Nanobody variants against a bacterial NIPSNAP domain-containing protein

The target is a bacterial NIPSNAP domain-containing protein, with this sequence: MIFEMRIYTIKIGQLNNYINHFETIGMPIISKYATLVGYWHTEIGELNQVIHIWSYHDLNERSQKRIELYKDSEWLTEFIPEAMNMLEKQESKILSAANFSPIK

The starting binder is a nanobody of 122 residues: DVQLVESGGGLVQPGGSLRLSCAASGFTSGIRLMGWFRQAPGKEREFIGAILVSFGVIFYAVSVKGRFTISRDNSKNTLYLQMNSLRPEDTAVYYCAALANDPGGSTAYFYWGQGTLVTVSS

This is the structural model for those sequences.
């Protein structure tokens, strides 16, 4: 099991719009291709960020599922356009769990 | 020094055509996506269309599908927007945008051009 942590910086004033767009449009689509572990936004510290973690069996599964996602016409036409308009920065890390992690 | 520079805007009559260009420079670690947006006075910025560079997929907003065509010249790192059958509601400032990797590859940033004005008027 591997995990991908994604950290997105959202344009000032667009955080709630981004989260709503993801909840109503993005999540129903991406759920066909990935398993969500958690989805957060910053309250204190570096503001206007969402932080979300996904799980995959391995890197090969992640690669295949992301190819499928970016061939999904609803993802390209319904989600991506508005998301692009609100995003400033994307960061990503691939993680392996420690033995004591409750999620591993 | 990364830059996106749009050109080709101007005044055109309804039913006419224009071709916009966006020259991208300084993107040494690769571009993941390039696209066009527009903003009319008093309105929010609207998506026009984009190319996913890695997948070679081009997609458009419904409002312009069939009238506008996106193409990319990889040798010049230039994105084009061919606009046909222009209407007064197409009047806007047109922006080029790119999602591009940093040298480490773990972070990608959105970059925006300064915009080029397109006016469609009789």
């Amino acid at each position: 099991m591997i995990f991908e942590m994604r950290i997105y910086t959202i344009k000032i004033g667009q955080l709630n719009n981004y989260i709503n767009h993801f909840e109503t449009i993005g999540m129903p689509i991406i759920s066909k291709y990935a398993t969500l572990v958690g989805y957060w936004h910053t309250e204190i510290g570096e503001l206007n960020q969402v932080i979300h973690i996904w799980s995959y069996h391995d890197l090969n599964e992640r690669s295949q599922k992301r190819i499928e996602l970016y061939k999904d016409s609803e993802w390209l036409t319904e989600f991506i356009p508005e998301a692009m308009n609100m995003l400033e920065k994307q960061e990503s890390k691939i993680l392996s769990a420690a033995n004591f992690s409750p999620i591993k | 020094d990364v830059q996106l520079v749009e050109s080709g805007g101007g005044l055109v009559q309804p039913g006419g055509s224009l071709r916009l260009s966006c020259a991208a420079s300084g993107f040494t670690s690769g571009i993941r996506l390039m696209g066009w947006f527009r903003q009319a006075p008093g309105k929010e910025r609207e998506f026009i269309g984009a190319i996913l560079v890695s997948f070679g997929v081009i997609f458009y907003a419904v409002s312009v599908k069939g009238r506008f065509t996106i193409s990319r010249d990889n040798s010049k790192n230039t994105l084009y927007l061919q606009m046909n059958s222009l209407r007064p509601e197409d009047t806007a400032v047109y922006y080029c945008a790119a999602l591009a990797n940093d040298p480490g590859g773990s972070t990608a940033y959105f970059y925006w051009g300064q915009g080029t004005l397109v006016t469609v008027s009789s």

The site spans a helical stretch of the target, from Ile67 to Asn85, and a strand from Glu88 to Ser92. The nanobody's CDR2 lies against target Ile67, Tyr70, Leu76 and Ile80, its CDR1 and framework gather around target Met84, and its CDR3 pairs with the strand through backbone hydrogen bonds. Residues are numbered sequentially along each chain, not by an antibody scheme.

Every structure and change in binding here is computed, not measured. Each candidate is made from the current lead and compared with it, beginning with the starting nanobody.

Q: Is the predicted effect of R32S on affinity enhancing, neutral or detrimental?

A: Neutral. Binder Arg32, in CDR1, sits near target Arg6, bringing positive charges together. Serine removes the like charge but finds no lasting contact of its own. The repulsion may therefore cost little, and the starting nanobody remains the current lead.

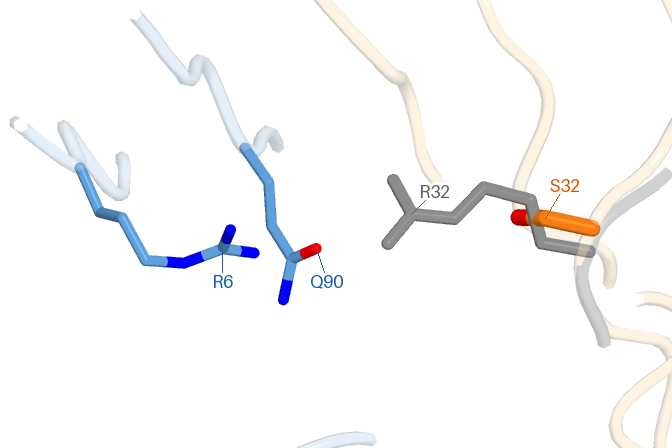
R32S is shown with target Arg6 and Gln90, with the old side chain in gray, the new one in orange and target residues in blue. Only one of the repeated predictions is pictured each time, with dashes for its possible hydrogen bonds; the discussion ignores those that don't recur across predictions.

Q: Does R32Q represent an improvement in binding to the target?

A: No, predicted binding is neither better nor worse. Glutamine keeps more of arginine's length and also removes the charge near target Arg6, but like serine it does not settle against the target. The mutation is not kept.

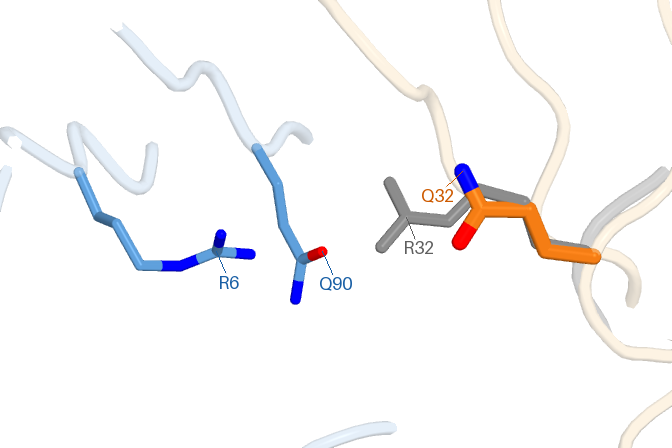
R32Q is shown with target Arg6 and Gln90.

Q: What does F55L/V57I do to binding?

A: It strengthens predicted binding. In CDR2, binder Phe55 rests on target Ile67 and Tyr70, whereas the smaller leucine only grazes Tyr70. Binder Val57 hardly reaches target Leu76, while the longer isoleucine lies against target Lys71, whose side chain offers a hydrocarbon stretch below its charged tip. The pair may fit the helical surface better, though neither mutation can be credited alone. Both enter the current lead.

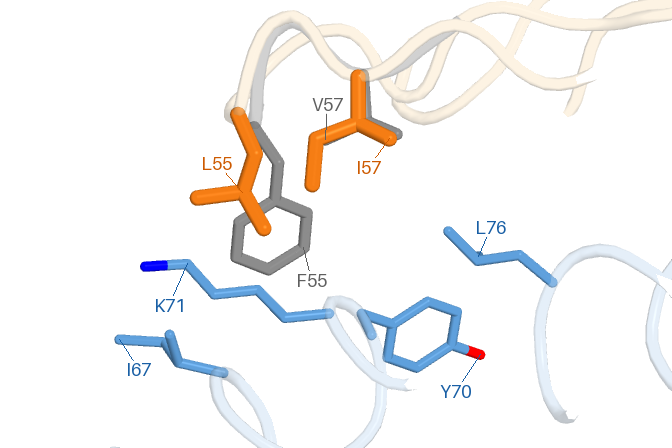
F55L/V57I is shown with target Ile67, Tyr70, Lys71 and Leu76.

Q: Does I57L compromise binding relative to the current lead?

A: Yes, it is predicted to compromise it. Leucine keeps the contact with target Lys71 and adds target Leu76, so the contacts do not explain the loss. Isoleucine, like the original valine, branches next to the backbone, and that shape may suit this part of CDR2. Ile57 stays.

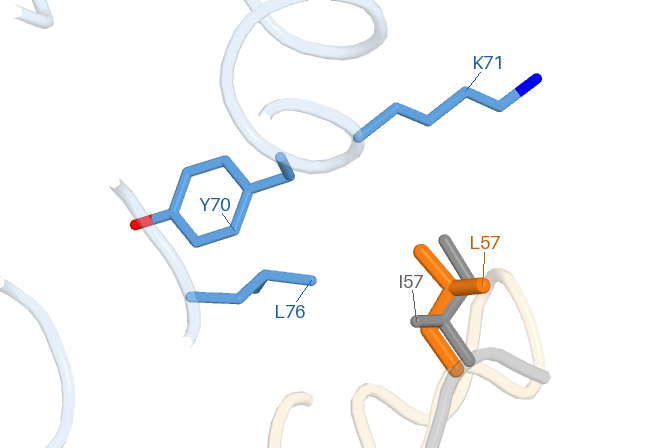
I57L is shown with target Tyr70, Lys71 and Leu76.

Q: Is the A108Y variant a poorer binder than the current lead?

A: Yes, it is modelled as a poorer binder. Binder Ala108, in CDR3, hydrogen-bonds backbone to backbone with target Gln90. Tyrosine preserves that bond, but its ring gains no contact. A large side chain may be awkward to accommodate where the backbones pair, and alanine is retained.

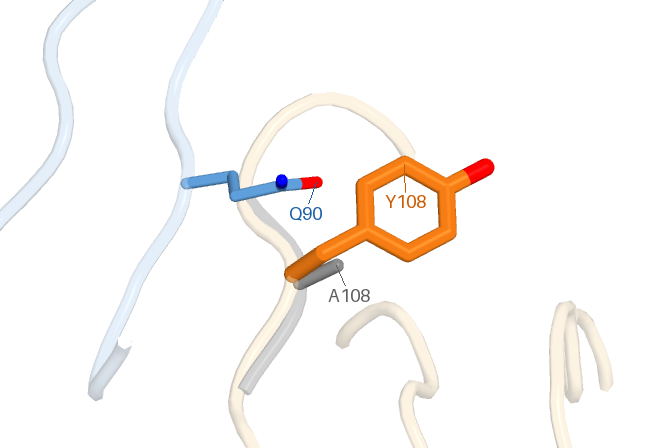
A108Y is shown with target Gln90.

Q: Could A108H boost the nanobody's affinity for the target?

A: No, it is expected to reduce binding. The backbone bond to target Gln90 again survives, and binder Arg32 is no longer close to target Arg6. Neither observation accounts for a loss, but histidine and tyrosine together suggest that this position prefers a small residue to a ring. Ala108 stays.

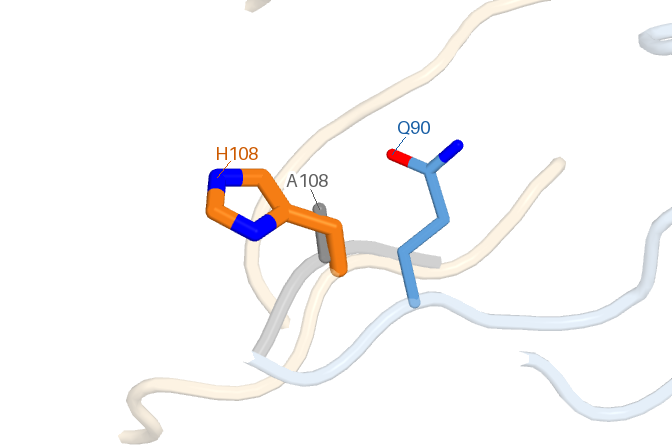
A108H is shown with target Gln90.

Q: Is T107R enhancing, neutral or detrimental for computed affinity?

A: Detrimental. Binder Thr107, in CDR3, leans on target Lys89. Arginine instead lies along target Glu91 and forms a salt bridge with it. Elsewhere, binder Phe110 loses touch with target Gln90, and binder Arg32 no longer neighbours target Arg6. The salt bridge may not repay the cost of ordering and partly desolvating a long, charged side chain. The current lead is unchanged.

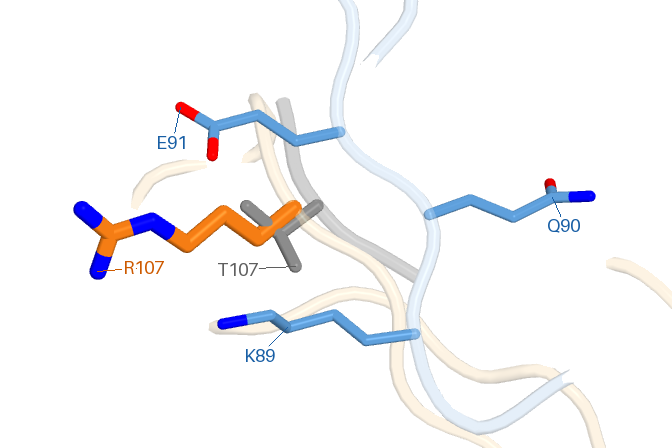
T107R is shown with target Lys89, Gln90 and Glu91.

Q: Does F59M/T107K improve on the current lead?

A: No, it is a large regression in predicted binding. Methionine meets target Leu76 and Ile80 as the CDR2 phenylalanine does, while lysine at 107 trades target Lys89 for Glu91. The framework contacts also rearrange: binder Phe37 leaves target Asn85, and binder Arg45 loses its hydrogen bonds to that residue.

In exchange, binder Phe47 gains contact with target Met84 and a backbone hydrogen bond to Asn85, and binder Leu55 reaches target Ile67. This suggests a shifted, less favorable seating of the nanobody. The loss cannot be assigned to either mutation, and both are dropped.

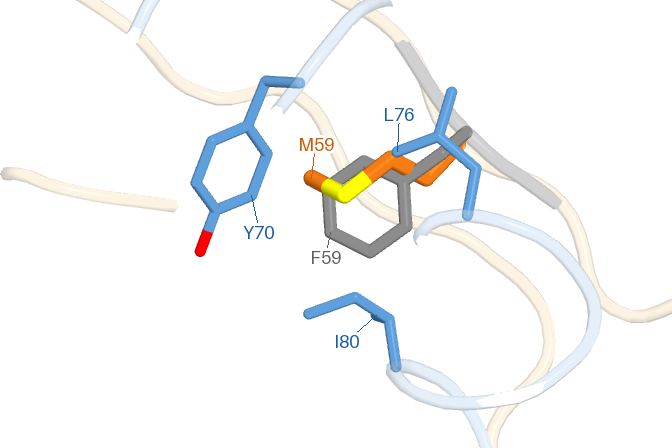
F59M is shown with target Tyr70, Leu76 and Ile80, with the old binder laid onto the new pose.

Q: What does T107S do to binding?

A: Nothing notable; predicted binding holds steady. Without threonine's methyl group, serine gives up close contact with target Lys89 and only brushes Lys89, Gln90 and Glu91. Binder Tyr109 gains a hydrogen bond to target Lys89, which may offset the looser fit. The current lead keeps Thr107.

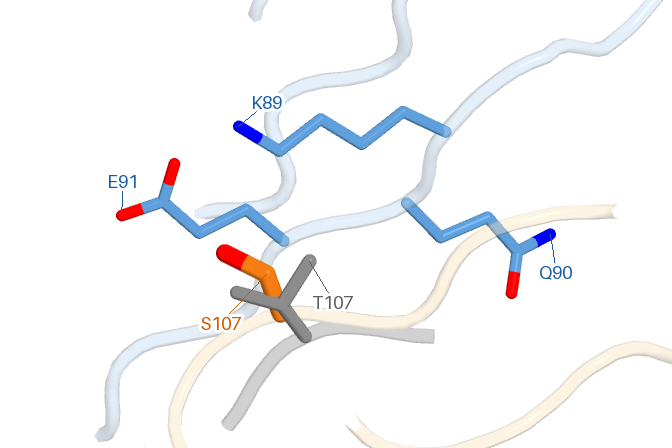
T107S is shown with target Lys89, Gln90 and Glu91.

Q: Does L33I compromise binding relative to the current lead?

A: No, it is a predicted improvement. Both leucine and isoleucine at this CDR1 position press against target Met84, a flexible, nonpolar partner. With isoleucine present, binder Leu52 also reaches target Leu76. Moving the branch point may help nearby side chains settle on the helical surface. L33I joins the current lead.

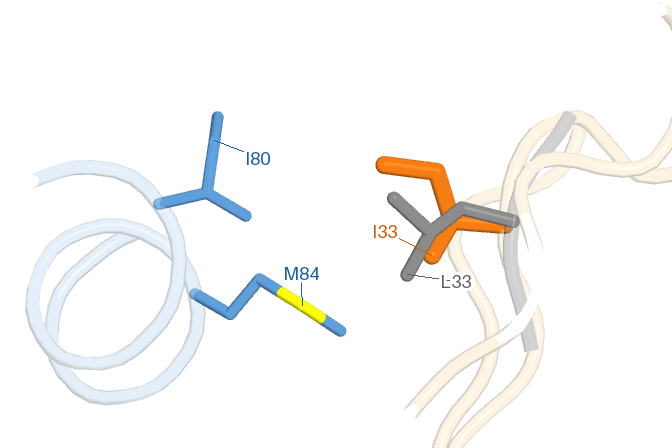
L33I is shown with target Ile80 and Met84.

Q: Is the R32Y variant a poorer binder than the current lead?

A: Yes, it is predicted to be far poorer. Tyrosine removes the charge near target Arg6 and makes no stable contact. In CDR3, binder Ser106 loses its backbone bond to target Ser92, and binder Phe110 parts from target Gln90. Since serine and glutamine remove the same charge harmlessly, the likelier cause is the bulky ring disturbing how CDR3 sits. Arg32 stays.

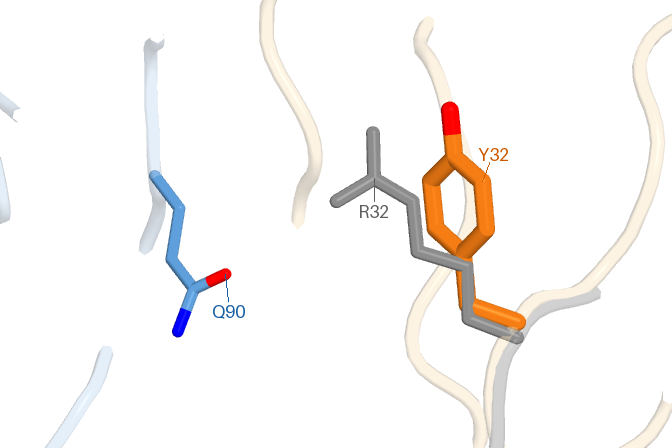
R32Y is shown with target Gln90.

Q: Could F59Y boost affinity for the target?

A: No, it is expected to reduce binding sharply. Binder Phe59 covers target Leu76 and Ile80, while tyrosine holds only Leu76. Binder Leu52 also loses target Leu76, and binder Arg32 comes near the like charge of target Arg66. The added hydroxyl probably suits this nonpolar patch poorly, since burying a polar group without a partner is costly. Phe59 is retained.

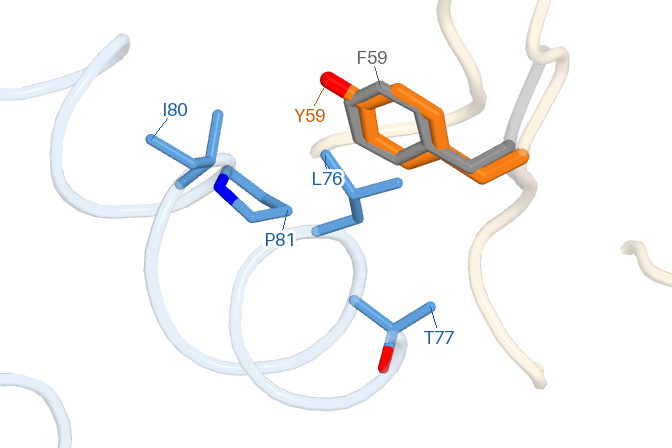
F59Y is shown with target Leu76, Thr77, Ile80 and Pro81.

Q: Is the modelled effect of L52H on affinity enhancing, neutral or detrimental?

A: Detrimental. Binder Leu52, in CDR2, spans target Tyr70 and Leu76, whereas histidine touches only Tyr70. Its flat, polar ring seems a poorer match for this hydrophobic surface. The current lead keeps leucine.

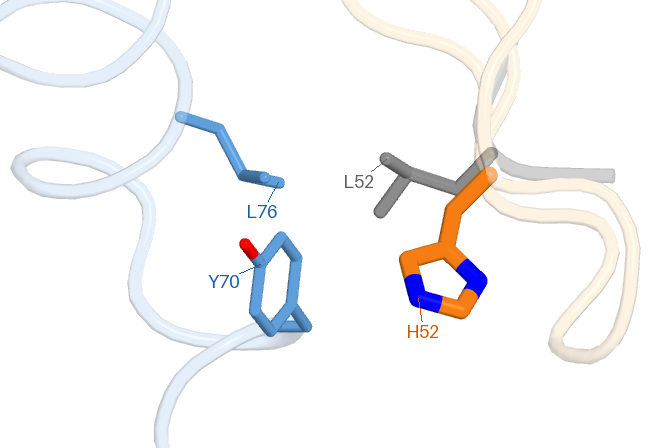
L52H is shown with target Tyr70 and Leu76.

Q: Does F110M represent an improvement in binding?

A: Yes, a predicted improvement. Binder Phe110, in CDR3, sits against target Met84, Leu87, Glu88 and Gln90. Methionine gives up Gln90 but keeps the others, along with the backbone bond to target Glu88.

Elsewhere, binder Arg32 gains a hydrogen bond to target Gln90, binder Leu55 meets target Lys71, and contact with target Leu76 passes from binder Leu52 to Ile57. The slimmer, more flexible methionine may allow these adjustments. F110M is carried into the current lead.

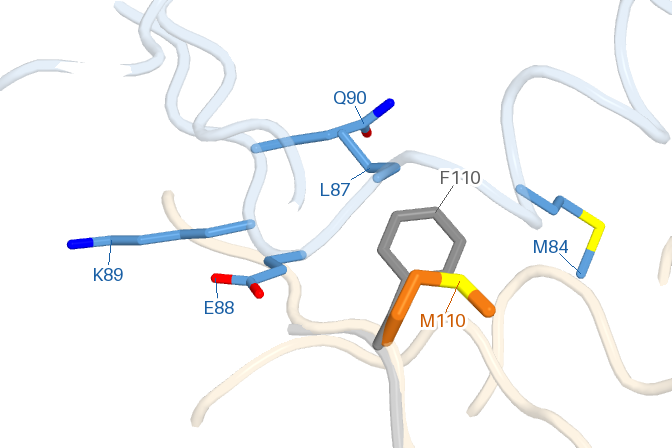
F110M is shown with target Met84, Leu87, Glu88, Lys89 and Gln90.

Q: What does T107V do to binding?

A: Very little; computed binding holds steady. In the current lead, binder Thr107 contacts both target Lys89 and Glu91, and the similarly shaped valine does the same. The hydroxyl appears dispensable, which, with the serine result, suggests that compactness matters more here. Thr107 stays.

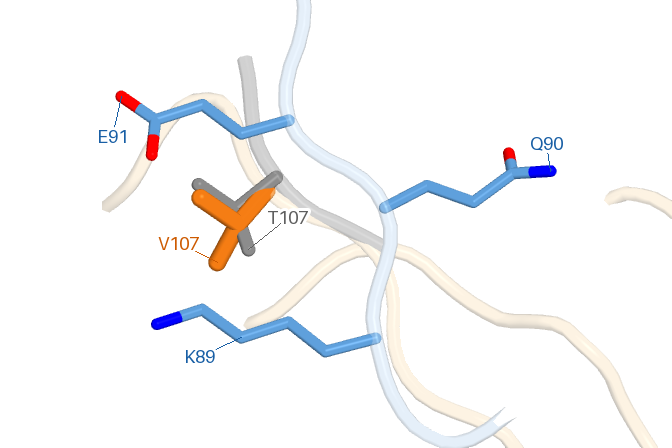
T107V is shown with target Lys89, Gln90 and Glu91.

Q: Does S106Y compromise binding relative to the current lead?

A: No, it is predicted to match it. Binder Ser106 makes a backbone hydrogen bond with target Ser92, while tyrosine only skims target Gln90, Glu91 and Ser92. Those light contacts may compensate, or this end of the strand pairing may contribute little. The mutation is not kept.

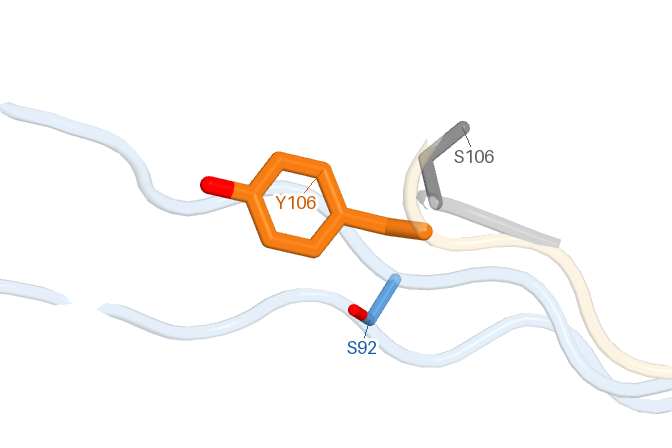
S106Y is shown with target Ser92.

The best design overall carries L33I/F55L/V57I/F110M and is predicted to bind far better than the starting nanobody, with a confidently modelled interface. Its sequence is: DVQLVESGGGLVQPGGSLRLSCAASGFTSGIRIMGWFRQAPGKEREFIGAILVSLGIIFYAVSVKGRFTISRDNSKNTLYLQMNSLRPEDTAVYYCAALANDPGGSTAYMYWGQGTLVTVSS

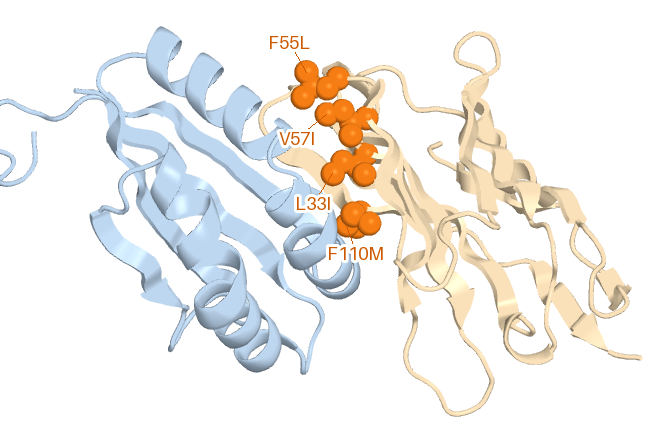
The whole final complex is shown with the target in pale blue, the binder in pale orange and the side chains of L33I/F55L/V57I/F110M as orange spheres.

Against the target's helical surface, the predictions favor nonpolar side chains of particular shapes. Binder Leu52 and Phe59, with Leu55 and Ile57 introduced as a pair, cover target Tyr70, Lys71, Leu76 and Ile80. Binder Ile33, Phe37 and the flexible Met110 surround target Met84, while framework Phe47 rests on target Pro81 and framework Arg45 hydrogen-bonds to target Asn85. Isoleucine is preferred to leucine at both 33 and 57.

Along the target's strand, they favor backbone pairing from binder positions 108 and 110, with a small alanine at 108 and a compact threonine, serine or valine at 107. Binder position 106 tolerates tyrosine, and position 32 accepts arginine, serine or glutamine. The predictions argue against rings at 108, arginine at 107 despite its salt bridge, histidine at 52 and the F59M/T107K pair, and among single mutations they weigh most heavily against tyrosine at 32 or 59.